Client: The target is a bacterial DUF1036 domain-containing protein, with this sequence: MQLHFRNSYGPRIWVAIMYYDTGCNSYGSPWATRGWWAIDYGTSAYVLNTNNRYAYFYAEAADGAVWAGPYGPIYVPQSAFSLCENIGQTGARIVGLREVYIPSDSHTVNLVP

The starting design is a 65-residue minibinder: QLDPDNAMIVVDYKTGEYYVVFYDKDTLEELGRVQITKEQKNELYKLKMEGDREGFKEAVRRILQ

Predicted structure:
């Protein structure tokens, strides 16, 4: 199953995800984290191919708008990263995640106002 | 200030040290951290993998004592 994000909001959006990956079990959870995808208005990014119908995301726009939720929280480094849920970095931000259900072989989360 | 309900287990990417990090439930700002032993980390990892939320909070309370 493929997951995409589309910027239907306006200013550039940066997306980070948390997704199922048992490679992270040695860090106490089967969840990996990855960011950032920069997505310009009217465009989409392919971010994930997964066998789990659930994934999680955080997004922020250049104007300060935020898409966040009650899942996690996780650390997100300022630069590009590929880590595990329980891996942190001194000085990195802590953010909450939204849950995504992936109902089909290809799904797009449409980021709107 | 330091509330086990708003705590996360963390390994620091750069140092490899283990912590329990406490955050504000509303702002998600880090309020404090406690360095923990490998044994304490193993217990917290097990509780988290099992989904034992109450056990996790109790283990965090013991670390704060």
């Amino acid at each position: 199953m493929q997951l995409h994000f589309r910027n239907s909001y306006g200013p550039r959006i940066w997306v980070a995800i948390m997704y199922y990956d048992t490679g992270c079990n040695s860090y106490g959870s089967p969840w990996a984290t990855r960011g950032w995808w920069a997505i310009d208005y009217g465009t989409s990014a392919y971010v994930l191919n997964t066998n789990n119908r659930y994934a999680y995301f955080y997004a922020e726009a250049a104007d300060g708008a935020v898409w966040a939720g009650p899942y996690g929280p996780i650390y997100v480094p300022q630069s590009a990263f590929s880590l595990c849920e329980n891996i942190g970095q001194t000085g990195a931000r802590i953010v909450g995640l939204r849950e995504v259900y992936i109902p089909s072989d290809s799904h797009t989360v449409n980021l709107v106002p | 200030q330091l509330d086990p309900d708003n705590a996360m287990i963390v390994v620091d990417y750069k140092t490899g040290e283990y912590y329990v990090v406490f955050y504000d439930k509303d702002t998600l700002e880090e309020l404090g951290r406690v360095q923990i032993t490998k044994e304490q980390k193993n217990e917290l990892y097990k509780l988290k993998m099992e989904g034992d939320r109450e056990g996790f909070k109790e283990a965090v309370r013991r670390i704060l004592q």

Where do they meet?

Consultant: Mostly on target loops, spanning N25 to P30, P73 to Y75 and E85 to G96. The binder's first strand forms backbone hydrogen bonds with target N86 and G88, its helix rests against target Y27 to S29, and its L28 lies against target I94 and V95. All structures and outcomes here are computed predictions, with no experiment to confirm them.

Client: What does Y45→M do to the binder?

Consultant: It is expected to hurt badly. In the binder's helix, Y45 packs against target Y27 and G28, and with methionine no reliable placement emerges. A flexible chain may be a poor substitute for a flat ring on this loop.

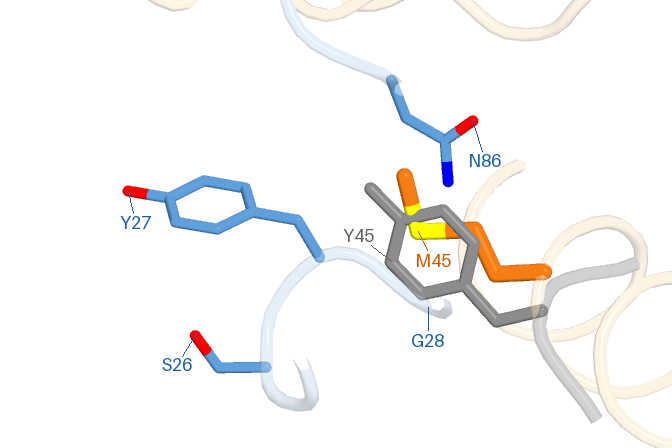
Y45→M near target Y27, G28 and N86, with the old side chain gray, the new one orange and target residues blue. The close-ups each come from a single predicted structure, whose polar contacts are dashed; the description keeps to bonds found in a majority of the models.

Client: How about K14→S, in a binder loop?

Consultant: That ranks far worse. K14 only grazes target Q89, yet the serine variant cannot be positioned with confidence. So faint a contact does not explain the size of the loss.

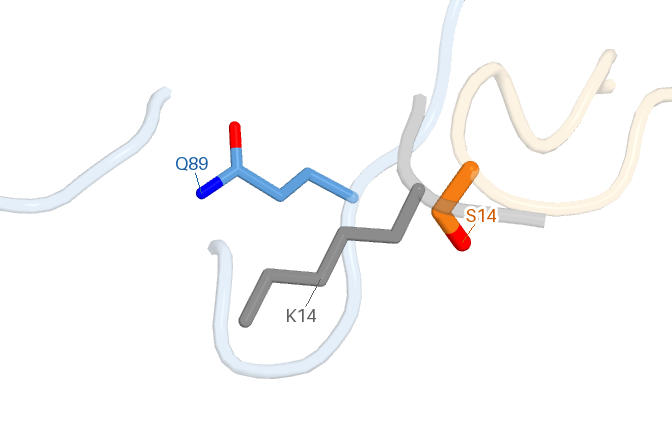
K14→S beside target Q89.

Client: And L28→A, in another loop?

Consultant: The edit is predicted to destabilize the complex severely. Binder L28 sits against target I94 and V95, whereas alanine leaves the arrangement uncertain. Its methyl group is probably too short to cover that hydrophobic patch.

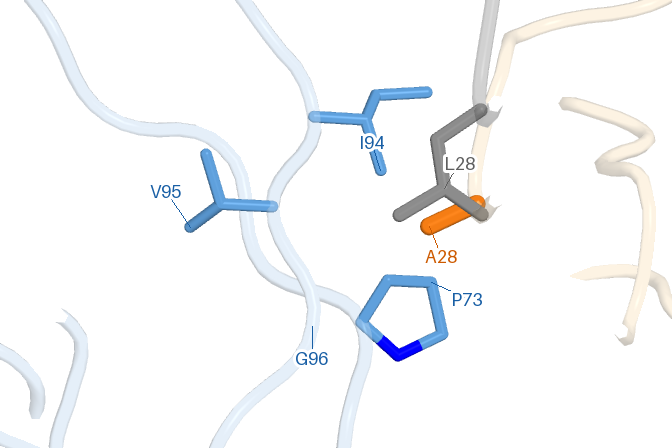
L28→A with target P73, I94, V95 and G96.

Client: What happens with Y45→F?

Consultant: It ranks better and becomes the working design. Binder F45 keeps the packing on target Y27 and G28 and adds N86. Only a hydroxyl is removed, which suggests that the ring does the useful work and settles more comfortably without a polar tip.

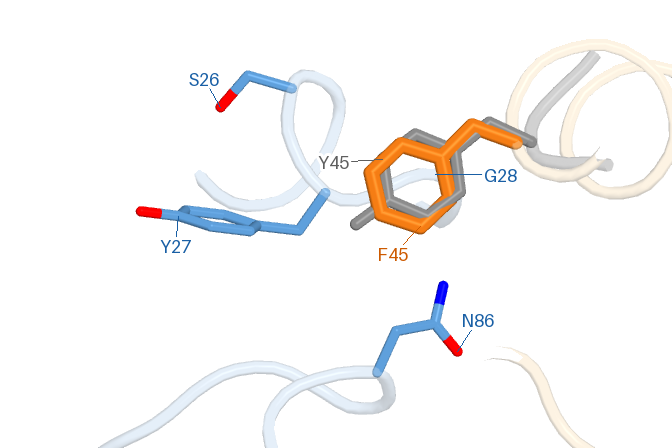
Y45→F with target S26, Y27, G28 and N86.

Client: From there, F45→W?

Consultant: Tryptophan is predicted to be very damaging. It touches the same target residues, Y27, G28 and N86, but binder K48 stops packing on target N86 and binder M49 loses target S29. The larger ring may push its helix neighbors off the surface.

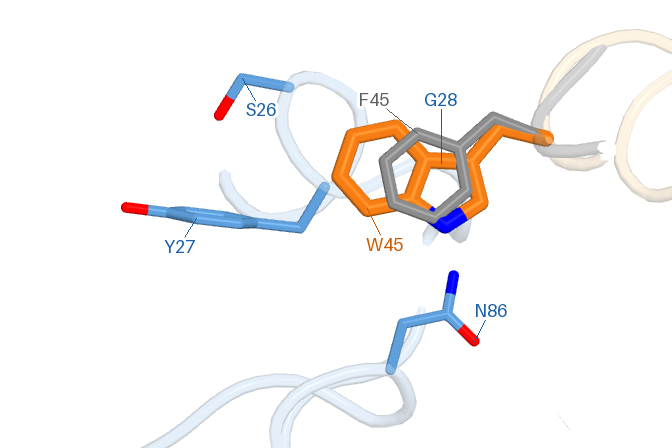
F45→W alongside target Y27, G28 and N86.

Client: What about M8→Y, on the first strand?

Consultant: It ranks far below the working design. Binder M8 nestles against target P73, Y75 and I94, while tyrosine yields no dependable pose. Methionine can bend to fit among those side chains in a way a rigid ring perhaps cannot.

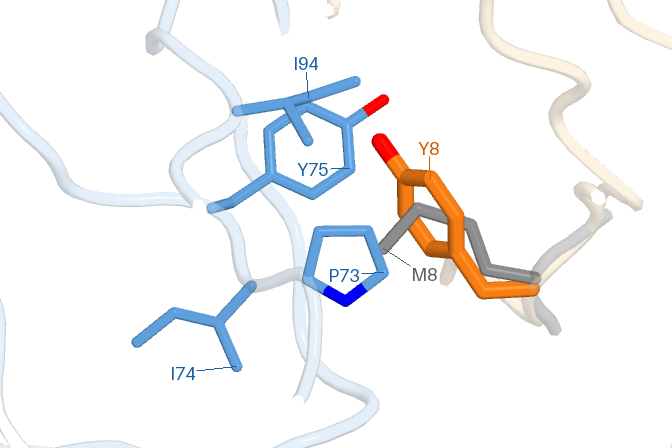
M8→Y laid onto the earlier design's pose, with target P73, I74, Y75 and I94.

Client: And Y19→F, on the second strand?

Consultant: That is predicted to be tolerated, ranking about level. Neither residue makes lasting contact with the target, so the hydroxyl seems to matter little. The working design keeps Y19.

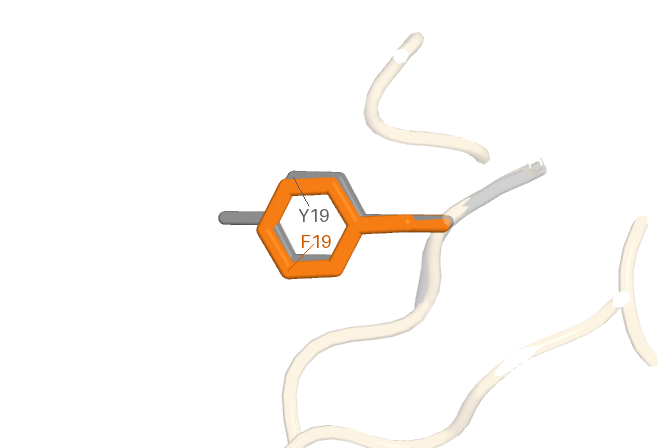
Y19→F, with no target residue near enough to draw.

Client: How does F45→N fare?

Consultant: It is expected to hurt greatly. The ring's packing on target Y27, G28 and N86 gives way to an unresolved binding arrangement. A small polar amide presumably cannot replace that broad nonpolar face.

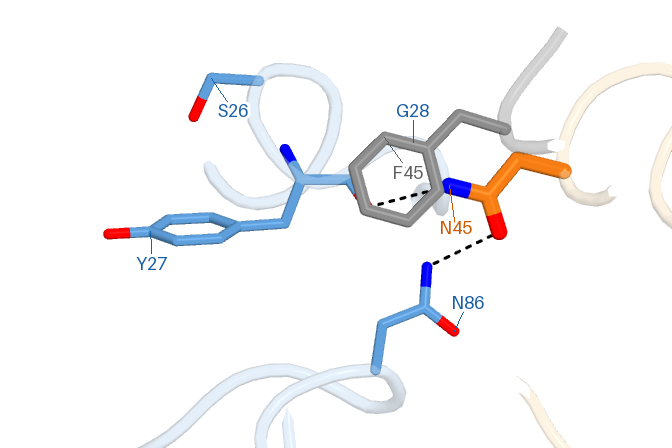
F45→N near target S26, Y27, G28 and N86.

Client: What of V21→K, on the second strand?

Consultant: The ranking is much worse. Binder V21 just brushes target Y75 and I94. With lysine the binder adopts a different pose, where K21 forms a hydrogen bond with target Y56 and a salt bridge with target E99. A charge may be unwelcome at the original site, and the new bonds evidently do not compensate.

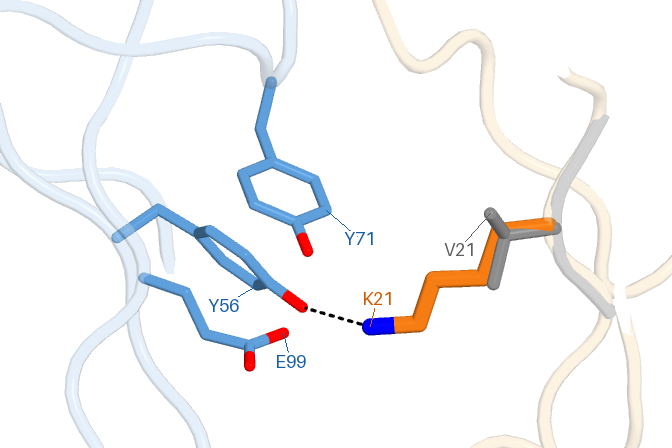
V21→K with the old binder laid onto the new pose, showing target Y56, Y71 and E99.

Client: And F45→L?

Consultant: Leucine is predicted to destabilize the complex strongly. Where phenylalanine lies across target Y27, G28 and N86, this variant finds no convincing fit. Hydrophobicity alone appears insufficient here.

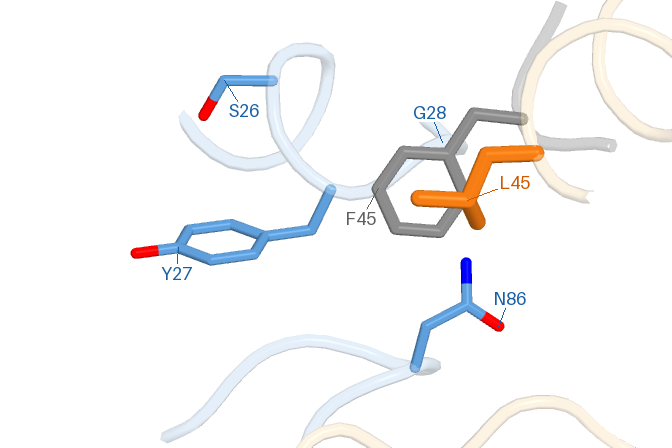
F45→L beside target Y27, G28 and N86.

Client: What does M49→F do, further along the helix?

Consultant: It ranks far worse. Binder M49 contacts target N25, G28 and S29. Phenylalanine keeps G28 and reaches P30 but gives up the other two, while binder K14 gains packing on target Q89. The flexible methionine probably follows this loop's contour more closely.

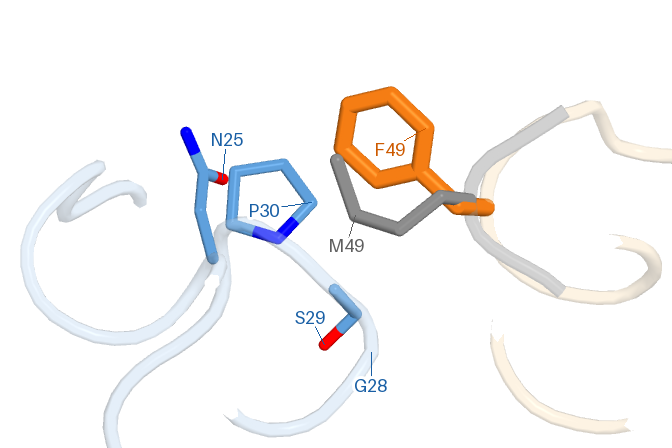
M49→F with target N25, G28, S29 and P30.

Client: And K48→L, next door?

Consultant: Heavy damage is predicted. Binder K48 forms a salt bridge with target E85, and both packs on and hydrogen-bonds to target N86. Leucine can make neither polar bond, a likely reason that no trustworthy pose appears.

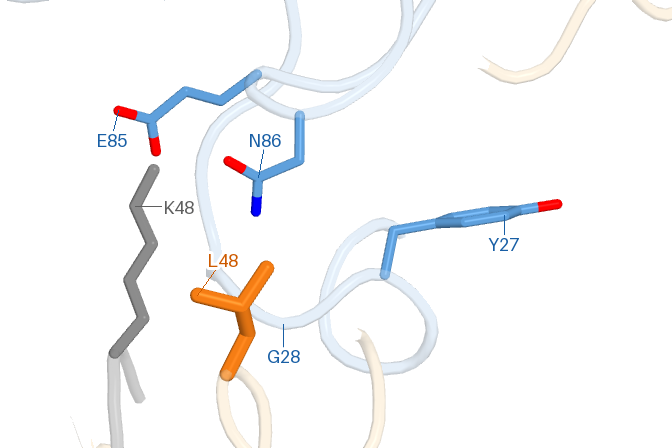
K48→L with target Y27, G28, E85 and N86.

Client: How about V21→Y?

Consultant: That is expected to hurt substantially. Tyrosine turns valine's light touch on target I94 into packing, and binder Y13 and Y23 gain contacts with target G88 and I94, respectively. However, binder E30 and R33 lose their hydrogen bonds to target Y75, and binder K48 no longer packs on target N86. Taken with lysine, this suggests position 21 has little room for long side chains.

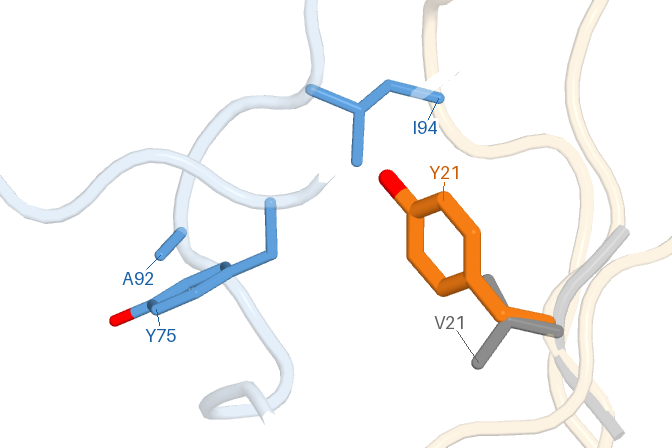
V21→Y near target Y75, A92 and I94.

Client: What is the outcome of F45→A?

Consultant: It falls far down the ranking. Alanine strips away the ring that covers target Y27, G28 and N86, and the binder's placement becomes doubtful, presumably for lack of that support.

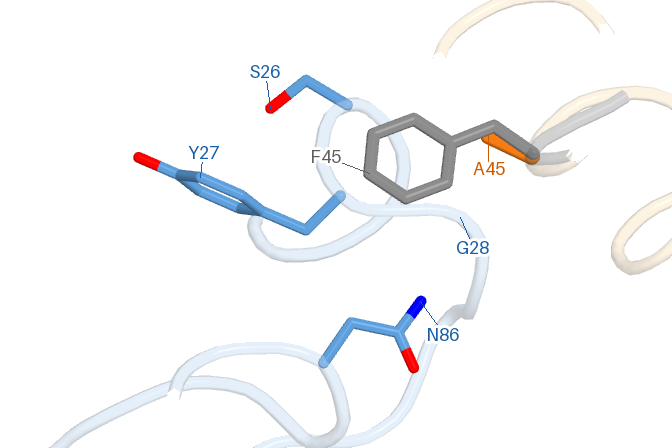
F45→A with target S26, Y27, G28 and N86.

Client: And E30→Q, in a binder loop?

Consultant: Glutamine is predicted to be advantageous, so it joins F45 in the working design. Binder Q30 keeps the hydrogen bond to target Y75, packs on Y75 and I94, and adds a hydrogen bond to the backbone of target A92. Binder Y23 also gains target I94, although binder R33 loses its bond to target Y75. A neutral amide can donate hydrogen bonds as well as accept them, and is probably easier to bury than a carboxylate.

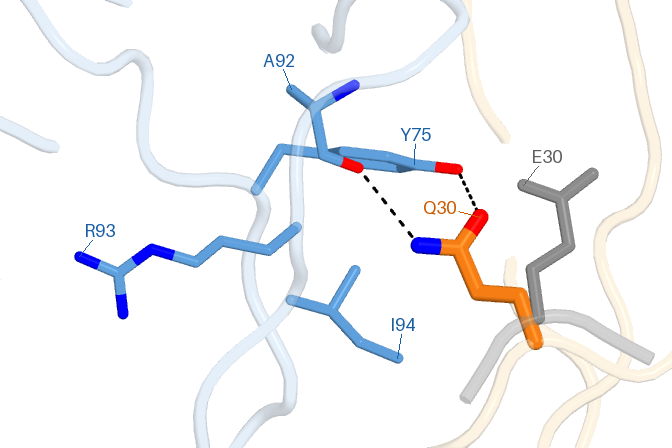
E30→Q with target Y75, A92, R93 and I94.

Client: With Q30 in place, what does F45→L do?

Consultant: It again ranks far worse. This time leucine does touch target Y27, G28 and N86, and binder Y19 and R33 pick up target T90. But binder Q30 loses its hydrogen bond to target Y75 and its packing on I94, and binder K48 its packing on target N86. The ring may help seat the whole binder.

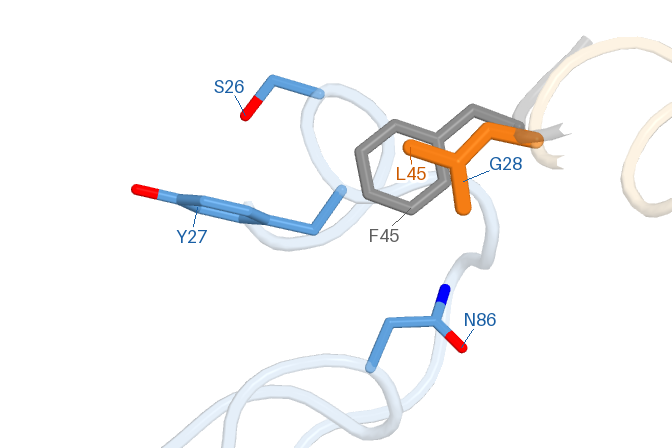
F45→L in the Q30 design, near target Y27, G28 and N86.

Client: What about I9→L, on the first strand?

Consultant: It is predicted to destabilize the complex markedly. Binder I9 packs on target N86, which leucine scarcely reaches. Isoleucine branches closer to the backbone, which tends to suit strands and may help preserve that contact.

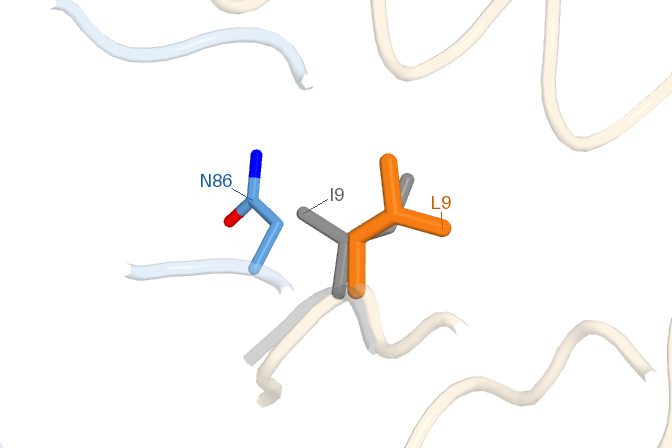
I9→L beside target N86.

Client: And F45→A on this background?

Consultant: It is expected to hurt a great deal here too. Alanine retains only target G28, losing Y27 and N86, and binder K48 also stops packing on N86. A methyl group seems unable to span the surface the ring covers.

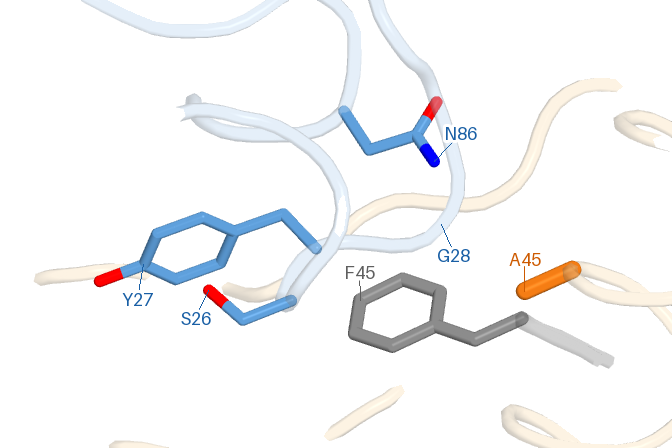
F45→A in the Q30 design, with target Y27, G28 and N86.

Client: Which design comes out best overall?

Consultant: The one carrying Y45→F + E30→Q, which ranks far better than the start and has a confidently predicted interface. Its sequence is: QLDPDNAMIVVDYKTGEYYVVFYDKDTLEQLGRVQITKEQKNELFKLKMEGDREGFKEAVRRILQ

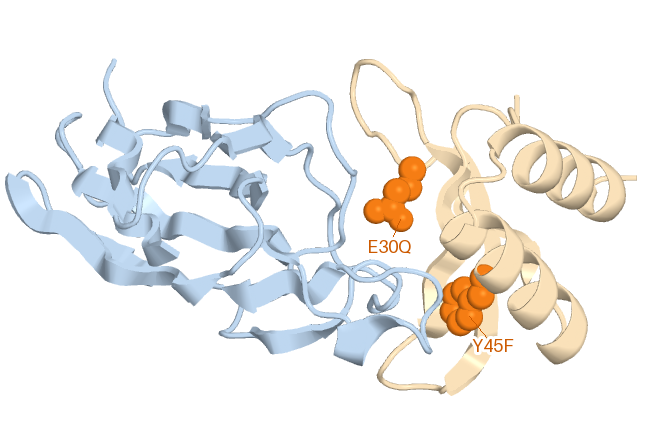
The whole final complex, with the target pale blue, the binder pale orange and the side chains changed from the start as orange spheres.

Client: So what does this target want from a binder?

Consultant: The predictions favor a strand laid along target N86 to T90. Binder V11 and Y13 supply backbone hydrogen bonds, D12 bonds to target T90, and I9 packs on target N86. Lysine is preferred over serine at binder position 14, though the reason is unclear.

Around target P73, Y75, I94 and V95, they favor well-fitted nonpolar side chains: flexible methionine at binder position 8, compact valine at 21 and leucine at 28, with Y23 alongside. A neutral amide at 30 suits target Y75 and the A92 backbone.

On the binder's helix, they favor phenylalanine at 45 against target Y27, G28 and N86, lysine at 48 for target E85 and N86, and methionine at 49 for target N25, G28 and S29. They argue against nonaromatic residues or tryptophan at 45, aromatic rings at 8, 21 and 49, a positive charge at 21, trimming 28 to alanine, and leucine at 9 or 48.